Designing an antibody Fv against the bacterial Pathogenicity locus protein

Target sequence (residues written without a prefix): MPFSKEEKEALIELKGVGPTVIKRFEEIGIHSLEELKQYNAEDIAETVASMLNTTCWKNSPQAKSAINAAISLAKK

Starting Fv (heavy chain H:, light chain L:, each numbered sequentially): VH: QVQLVQSGAEVKKPGASVKVSCKASGYTFTDYDIHWVRQAPGQGLEWMGRIEPDDGDTKYAPRLQDRVTMTRDTSTSTVYMELSSLRSEDTAVYYCARSRNYLLGYWGQGTTVTVSS VL: DVVMTQSPLSLPVTLGQPASISCKSSQSLYDDDGYYGLNWFQQRPGQSPRRLIYWADDQSSGVPDRFSGSGSGTDFTLKISRVEAEDVGVYYCMQSIQFPLTFGQGTRLEIK

The two are predicted to dock like this:
């Protein structure tokens, strides 16, 4: 259940949102903008960090900025 | 809907300059770059450069950088491409295209520029 | 500059048959974020270019499923599984890894 073609095209136009960010969303169970808009960036970053056994995403300003941009897109 | 509407056809003499406009609508103008691509008659596509409308930063193709200038007017959501010292080989259709990640997903209708003596 | 070389330059195809277009780059198009910066465009007669494929194999929205992209490194392919009349036009590959952005010379697809 990946993001639709239309959703993926919108996401990839955001600064810092590439295949890796989209992959992380899908790995933690987020497969649509409708699902994505229900989260905040801190929750996503913590969930990815827990899944990967790392703090890199939790502490990355670049990752959080990209996640926030994606959530903002989803809420429009 | 995202739209890029370009100015009308131009006929110029060698040595003149041309300024083509590209008016954007249907999105937040300053969030995406505008690229310019041209196509000489019967030939392929040549990337000319791009402008970031939020701060006006530009990047030009090296072959054209001494003759091309790109500007924008954020109050009218319009980008301009000016090409100076025109030659007959500058005869082409000039396209603007929107993209933030260089994937050129949205294109204007094209502007025909004819350079003839 | 990254040189993009397409083959064939002219491609006559019978309706309903497959078509395949090759694009080769003078250097790898791999990006550190895990994609290839190779994109395919279609230009129908008298129209602006339209993006079909981005990142080598991702289909743009509104593009029919019969169009697919593949490849890696320096060698890429656009396939049309069953050519239809509206597919007539010129097809371009473009690399988006480094400035200046560069296009292949184009492949003209015609119905024979």
């Amino acid at each position: 259940m990946p993001f639709s073609k239309e959703e993926k095209e919108a996401l990839i136009e955001l600064k810092g949102v590439g295949p890796t960010v989209i992959k992380r969303f899908e790995e933690i169970g987020i497969h649509s903008l409708e699902e994505l808009k229900q989260y905040n960036a801190e929750d996503i970053a913590e969930t990815v960090a827990s899944m990967l056994n790392t703090t890199c995403w939790k502490n990355s300003p670049q990752a959080k900025s990209a996640i926030n941009a994606a959530i903002s897109l989803a809420k429009k | 809907q995202v739209q890029l509407v370009q100015s009308g056809a131009e006929v110029k003499k060698p040595g003149a300059s041309v300024k083509v406009s590209c008016k954007a609508s249907g999105y937040t103008f300053t969030d995406y770059d505008i690229h310019w691509v041209r196509q000489a008659p019967g030939q392929g596509l040549e990337w000319m450069g791009r402008i970031e409308p939020d701060d006006g930063d530009t990047k030009y193709a090296p072959r054209l950088q001494d003759r091309v200038t790109m500007t924008r007017d954020t109050s009218t959501s319009t980008v301009y491409m000016e090409l100076s010292s025109l030659r007959s080989e500058d005869t082409a259709v000039y396209y603007c295209a929107r993209s933030r990640n260089y994937l050129l997903g949205y294109w204007g209708q094209g502007t025909t520029v004819t350079v003839s003596s | 500059d990254v040189v993009m070389t397409q083959s064939p330059l002219s491609l006559p195809v019978t309706l309903g048959q497959p078509a395949s277009i090759s694009c080769k780059s003078s250097q790898s198009l791999y990006d550190d974020d895990g994609y290839y910066g190779l994109n395919w465009f279609q230009q129908r007669p008298g129209q602006s270019p339209r993006r079909l494929i981005y990142w080598a194999d991702d289909q743009s929205s509104g593009v029919p499923d019969r169009f697919s992209g593949s490849g890696s490194g320096t060698d890429f392919t656009l396939k049309i599984s069953r050519v239809e009349a509206e597919d007539v036009g010129v097809y371009y590959c473009m690399q988006s890894i480094q400035f200046p952005l560069t296009f292949g010379q184009g492949t003209r697809l015609e119905i024979k």

All structures and binding effects here are model predictions, and experiments might show otherwise.

1. What happens when the starting design, our first reference, takes H:N101Y, L:D33L and L:S60Q? Predicted binding is weaker, so the swaps are dropped. Originally, H:N101 hydrogen-bonds to the target's I12 backbone, L:D33 to T20 and L:S60 to E9. Leucine's side chain cannot make such a bond, but the variant has no reliable placement, so the cause stays open.

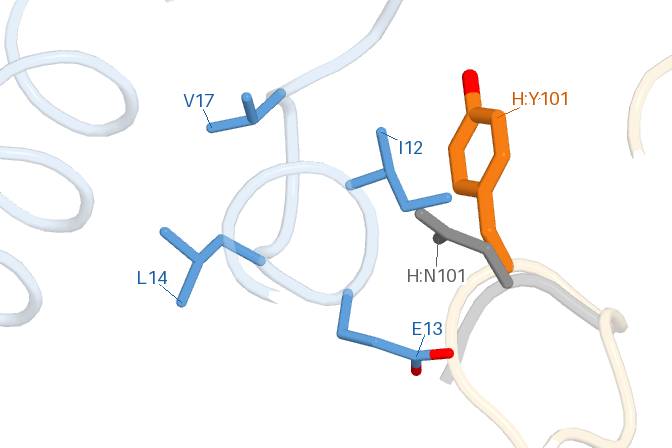
H:N101Y overlaid on the reference pose near I12, E13 and V17, with the old side chain gray, the new one orange and target residues blue. Here and below, any dashes link polar atoms that lie close in one sampled model; the text counts only contacts that most of the models share.

2. How do H:Y32F, H:N101R and L:D33E fare? They are expected to enhance affinity, and this becomes the reference. H:R101 trades the I12 bond for one to the V17 backbone and lies against G18, plausibly through its longer reach. H:F32 still rests on E13, while L:E33 loses the T20 bond. Elsewhere, H:R98 gains a salt bridge to E13, and L:Y54 and L:S60 loosen from E9. No single swap can take the credit.

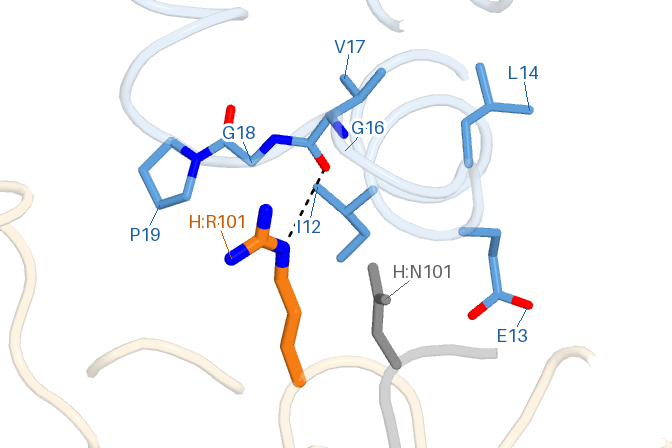
H:N101R beside the target stretch from I12 to P19.

3. What do L:Y54D, L:Q59E and L:S60K do? They bring a large predicted loss and are discarded. In the reference, L:Y54 covers I12, L:Q59 hydrogen-bonds to K5, and L:S60 grazes K5 and E9. The new charges at 59 and 60 look complementary to K5 and E9, yet no dependable complex emerges. Placing aspartate against hydrophobic I12 may be costly.

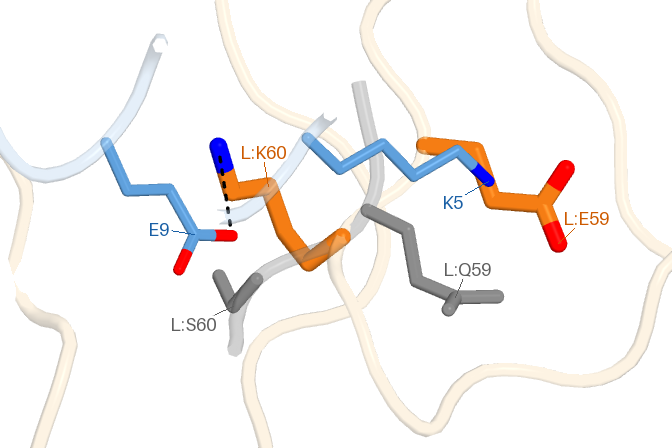
L:Q59E and L:S60K with K5 and E9.

4. How does a variant with H:R100K, L:E33T and L:S61N compare? It scores far below the reference, which stands. H:R100 normally bonds to the E13 backbone, L:E33 skims P19 and T20, and L:S61 holds E9 through both backbone and hydroxyl. Bulkier asparagine might spoil that double grip, though the new contacts are too uncertain to read.

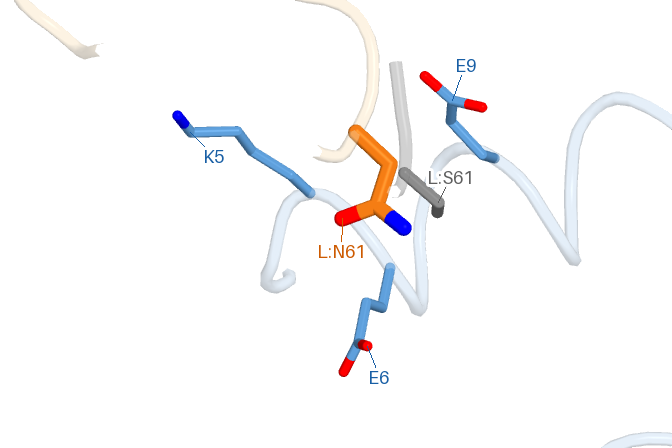
L:S61N near K5, E6 and E9.

5. What about L:G34D alone? It gives a predicted gain and is kept. Glycine makes no lasting target contact, whereas aspartate forms a salt bridge with K23. With only one swap involved, this charge pair is the likely explanation.

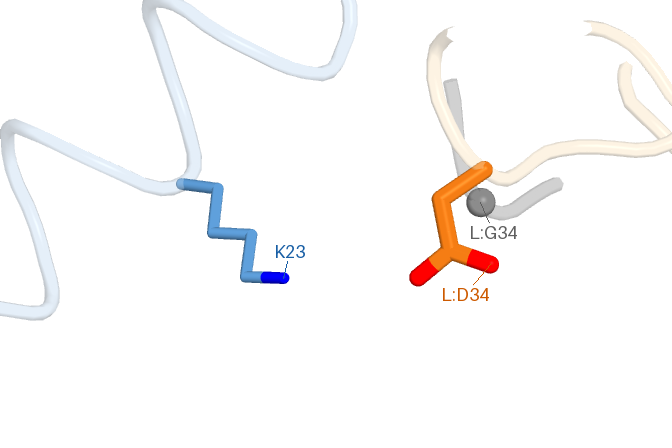
L:G34D and the target's K23.

6. Which way does L:Y35R move the design? It is expected to reduce affinity, so tyrosine stays. Both side chains lie against P19, so the contacts do not explain the drop. Proline's nonpolar ring may prefer an uncharged neighbor.

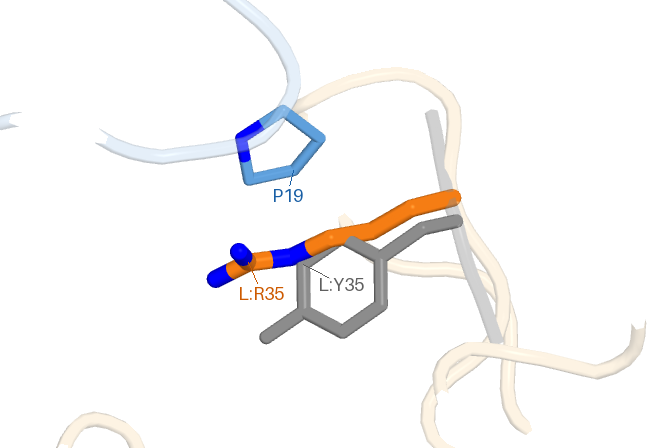
L:Y35R next to P19.

7. What follows from H:F32L, H:L103G and L:Y35F? The trio underperforms in silico and is set aside. H:L32 and L:F35 still meet E13 and P19, while H:G103 loses a faint touch on I12. Larger shifts occur elsewhere: the H:R98–E13 and L:D34–K23 salt bridges vanish, and H:R101 stops lying against G18, although H:D31 pairs with K76. Glycine may loosen the heavy chain's CDR3 loop, but its effect is not isolated.

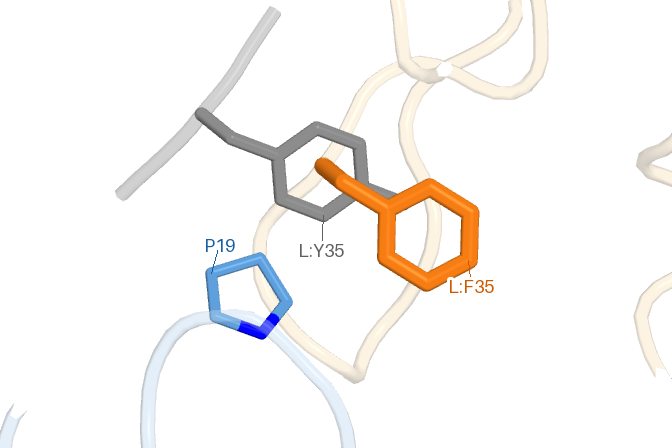
L:Y35F alongside P19.

8. How do H:Y106E, L:E33N and L:Y54F turn out? Predicted binding is much weaker, leaving the reference unchanged. Beforehand, H:Y106 brushes E13, L:E33 lightly meets P19 and T20, and L:Y54 sits on I12. The variant cannot be positioned with confidence, so repulsion between H:E106 and E13 is only a guess.

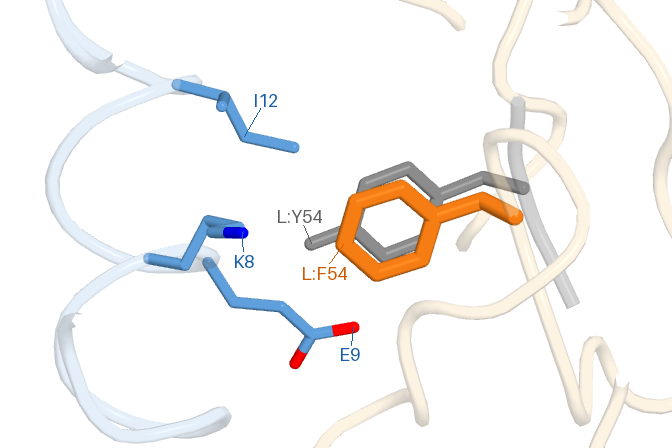
L:Y54F with K8, E9 and I12.

9. What is the effect of H:S99A, L:D31S and L:Y35V? The variant scores above the reference and replaces it. L:V35 keeps the P19 contact with a small nonpolar side chain, so that contact needs no aromatic ring. The other two positions have no stable hold on the target before or after, and the contacts leave the gain unexplained.

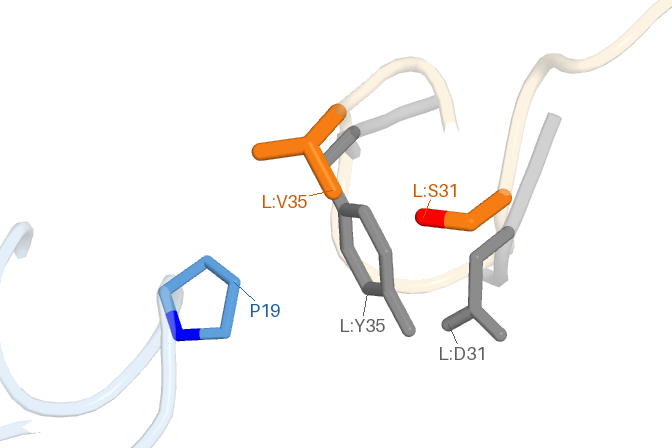
L:Y35V and L:D31S, shown with P19.

10. Where do H:Y102N, L:G37D and L:D57S lead? This set outperforms the reference in silico and is carried forward. None of these residues, old or new, steadily touches the target. An indirect effect on loop shape or overall charge is possible.

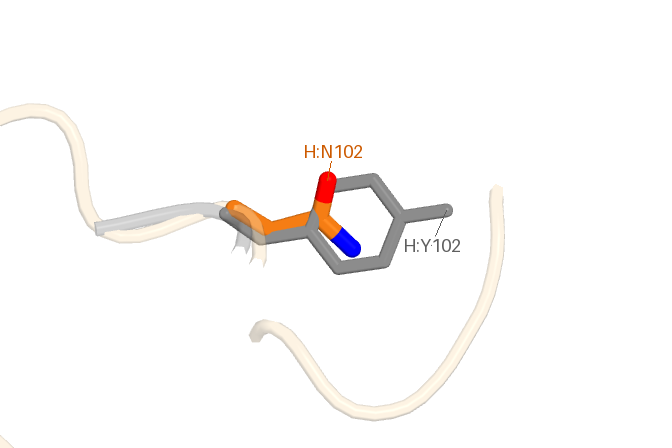
H:Y102N, with no target residue near enough to draw.

11. What does H:R100S do by itself? The result is a predicted loss, and arginine remains. H:R100 bonds to the E13 backbone and stretches along E13 and K15. Serine bonds to the I12 backbone instead and still meets E13, but no longer K15, suggesting that arginine's reach is useful.

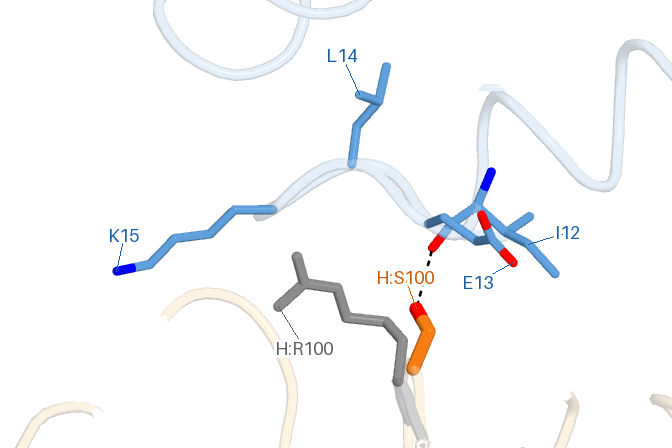
H:R100S beside I12, E13, L14 and K15.

12. How does the design respond to H:R98M, H:L103K and L:Y54W? It underperforms badly in silico, and none is retained. Neutral methionine cannot reproduce the H:R98 salt bridge to E13. Near I12, lysine would add charge and tryptophan bulk. Any of these could matter, and there is no trustworthy structure to decide among them.

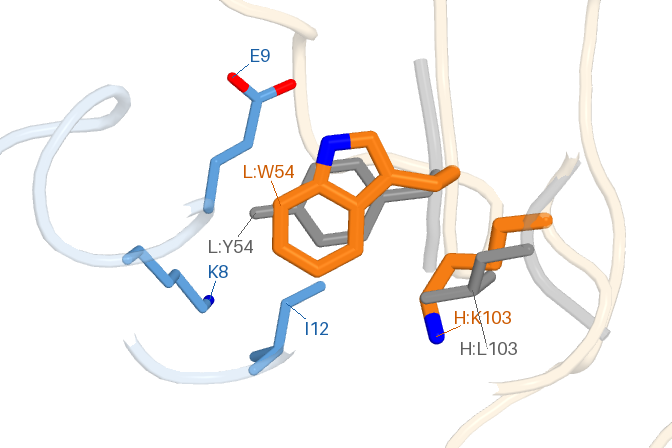
L:Y54W and H:L103K near K8, E9 and I12.

13. What if the only swap is L:W55K? It is expected to reduce affinity sharply, so tryptophan is kept. Its broad ring system spans K8, I12 and P19, whereas the lysine variant finds no convincing binding mode. A thin, charged chain probably cannot cover that patch, and K8 may repel it.

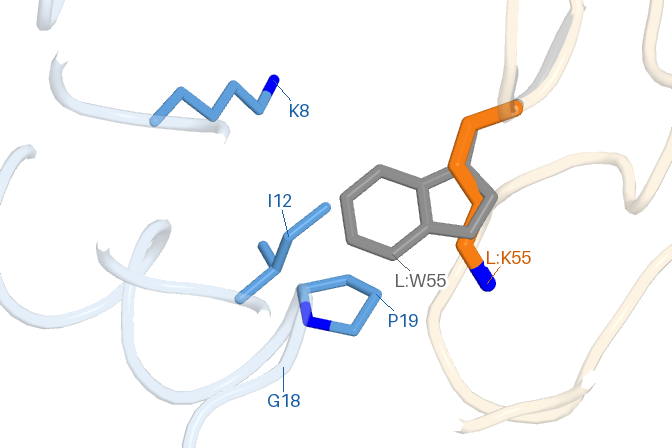
L:W55K overlaid on the reference pose among K8, I12, G18 and P19.

14. What comes of H:R101S, H:Y106N and L:D34R? Together they score below the reference and are rejected. H:S101 gives up the G18 contact, and H:N106 the slight one with E13. L:D34, by now only grazing K23, becomes a positive charge close to that lysine, which is probably unfavorable. A new bond from L:E33 to the T20 backbone apparently does not compensate.

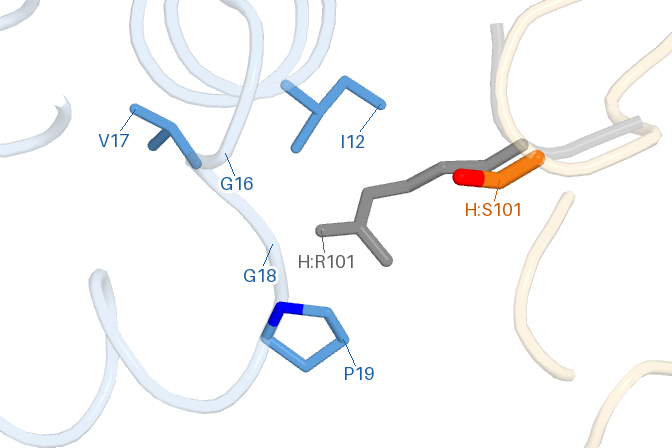
H:R101S with I12 and G16 through P19.

15. How do H:Y106F, L:E33D and L:Y54K perform? The predicted loss is large, and the reference holds. There, H:Y106 skims E13, L:E33 now rests on P19 and bonds to T20, and L:Y54 covers I12. The variant's contacts are unresolved. Since aspartate at 33 reaches T20 in the starting design, lysine beside I12 seems the likelier cause.

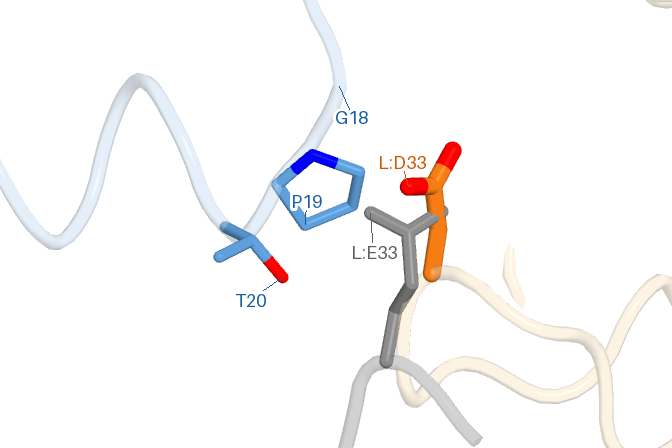
L:E33D near G18, P19 and T20.

The best design comes from step 10, combines the swaps of steps 2, 5, 9 and 10, and scores far above the start, with a confidently modelled interface.

Its sequence: VH: QVQLVQSGAEVKKPGASVKVSCKASGYTFTDFDIHWVRQAPGQGLEWMGRIEPDDGDTKYAPRLQDRVTMTRDTSTSTVYMELSSLRSEDTAVYYCARARRNLLGYWGQGTTVTVSS VL: DVVMTQSPLSLPVTLGQPASISCKSSQSLYSDEDVYDLNWFQQRPGQSPRRLIYWASDQSSGVPDRFSGSGSGTDFTLKISRVEAEDVGVYYCMQSIQFPLTFGQGTRLEIK

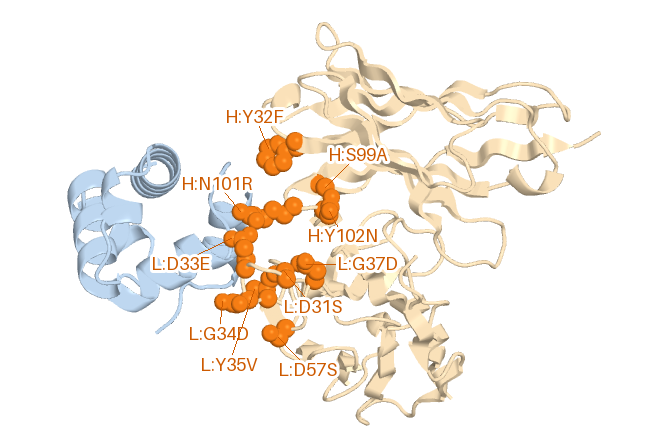
The whole final complex, with the target pale blue, the binder pale orange and side chains that differ from the start as orange spheres.

For this target, the predictions favor aromatic cover over I12 from L:Y54 and L:W55, with L:W55 and nonpolar L:V35 against P19. Around that center they favor complementary charges: H:R98 for E13, L:R51 for E9, L:D58 for K8 and L:D65 for K5. An acid at light position 34, near K23, helps when introduced, though its salt bridge does not persist. The long arginines H:R100 and H:R101 follow the stretch from E13 to G18, and H:F32 flanks E13. Polar L:E33, L:Q59 and L:S61 supply hydrogen bonds to T20, K5 and E9, respectively.

Single swaps argue against lysine at light position 55, arginine at light position 35 and serine at heavy position 100. Combined swaps suggest, less firmly, avoiding like charges beside E13 or K23 and leaving L:Y54 alone: every variant that replaces it scores far lower, though always with other swaps present.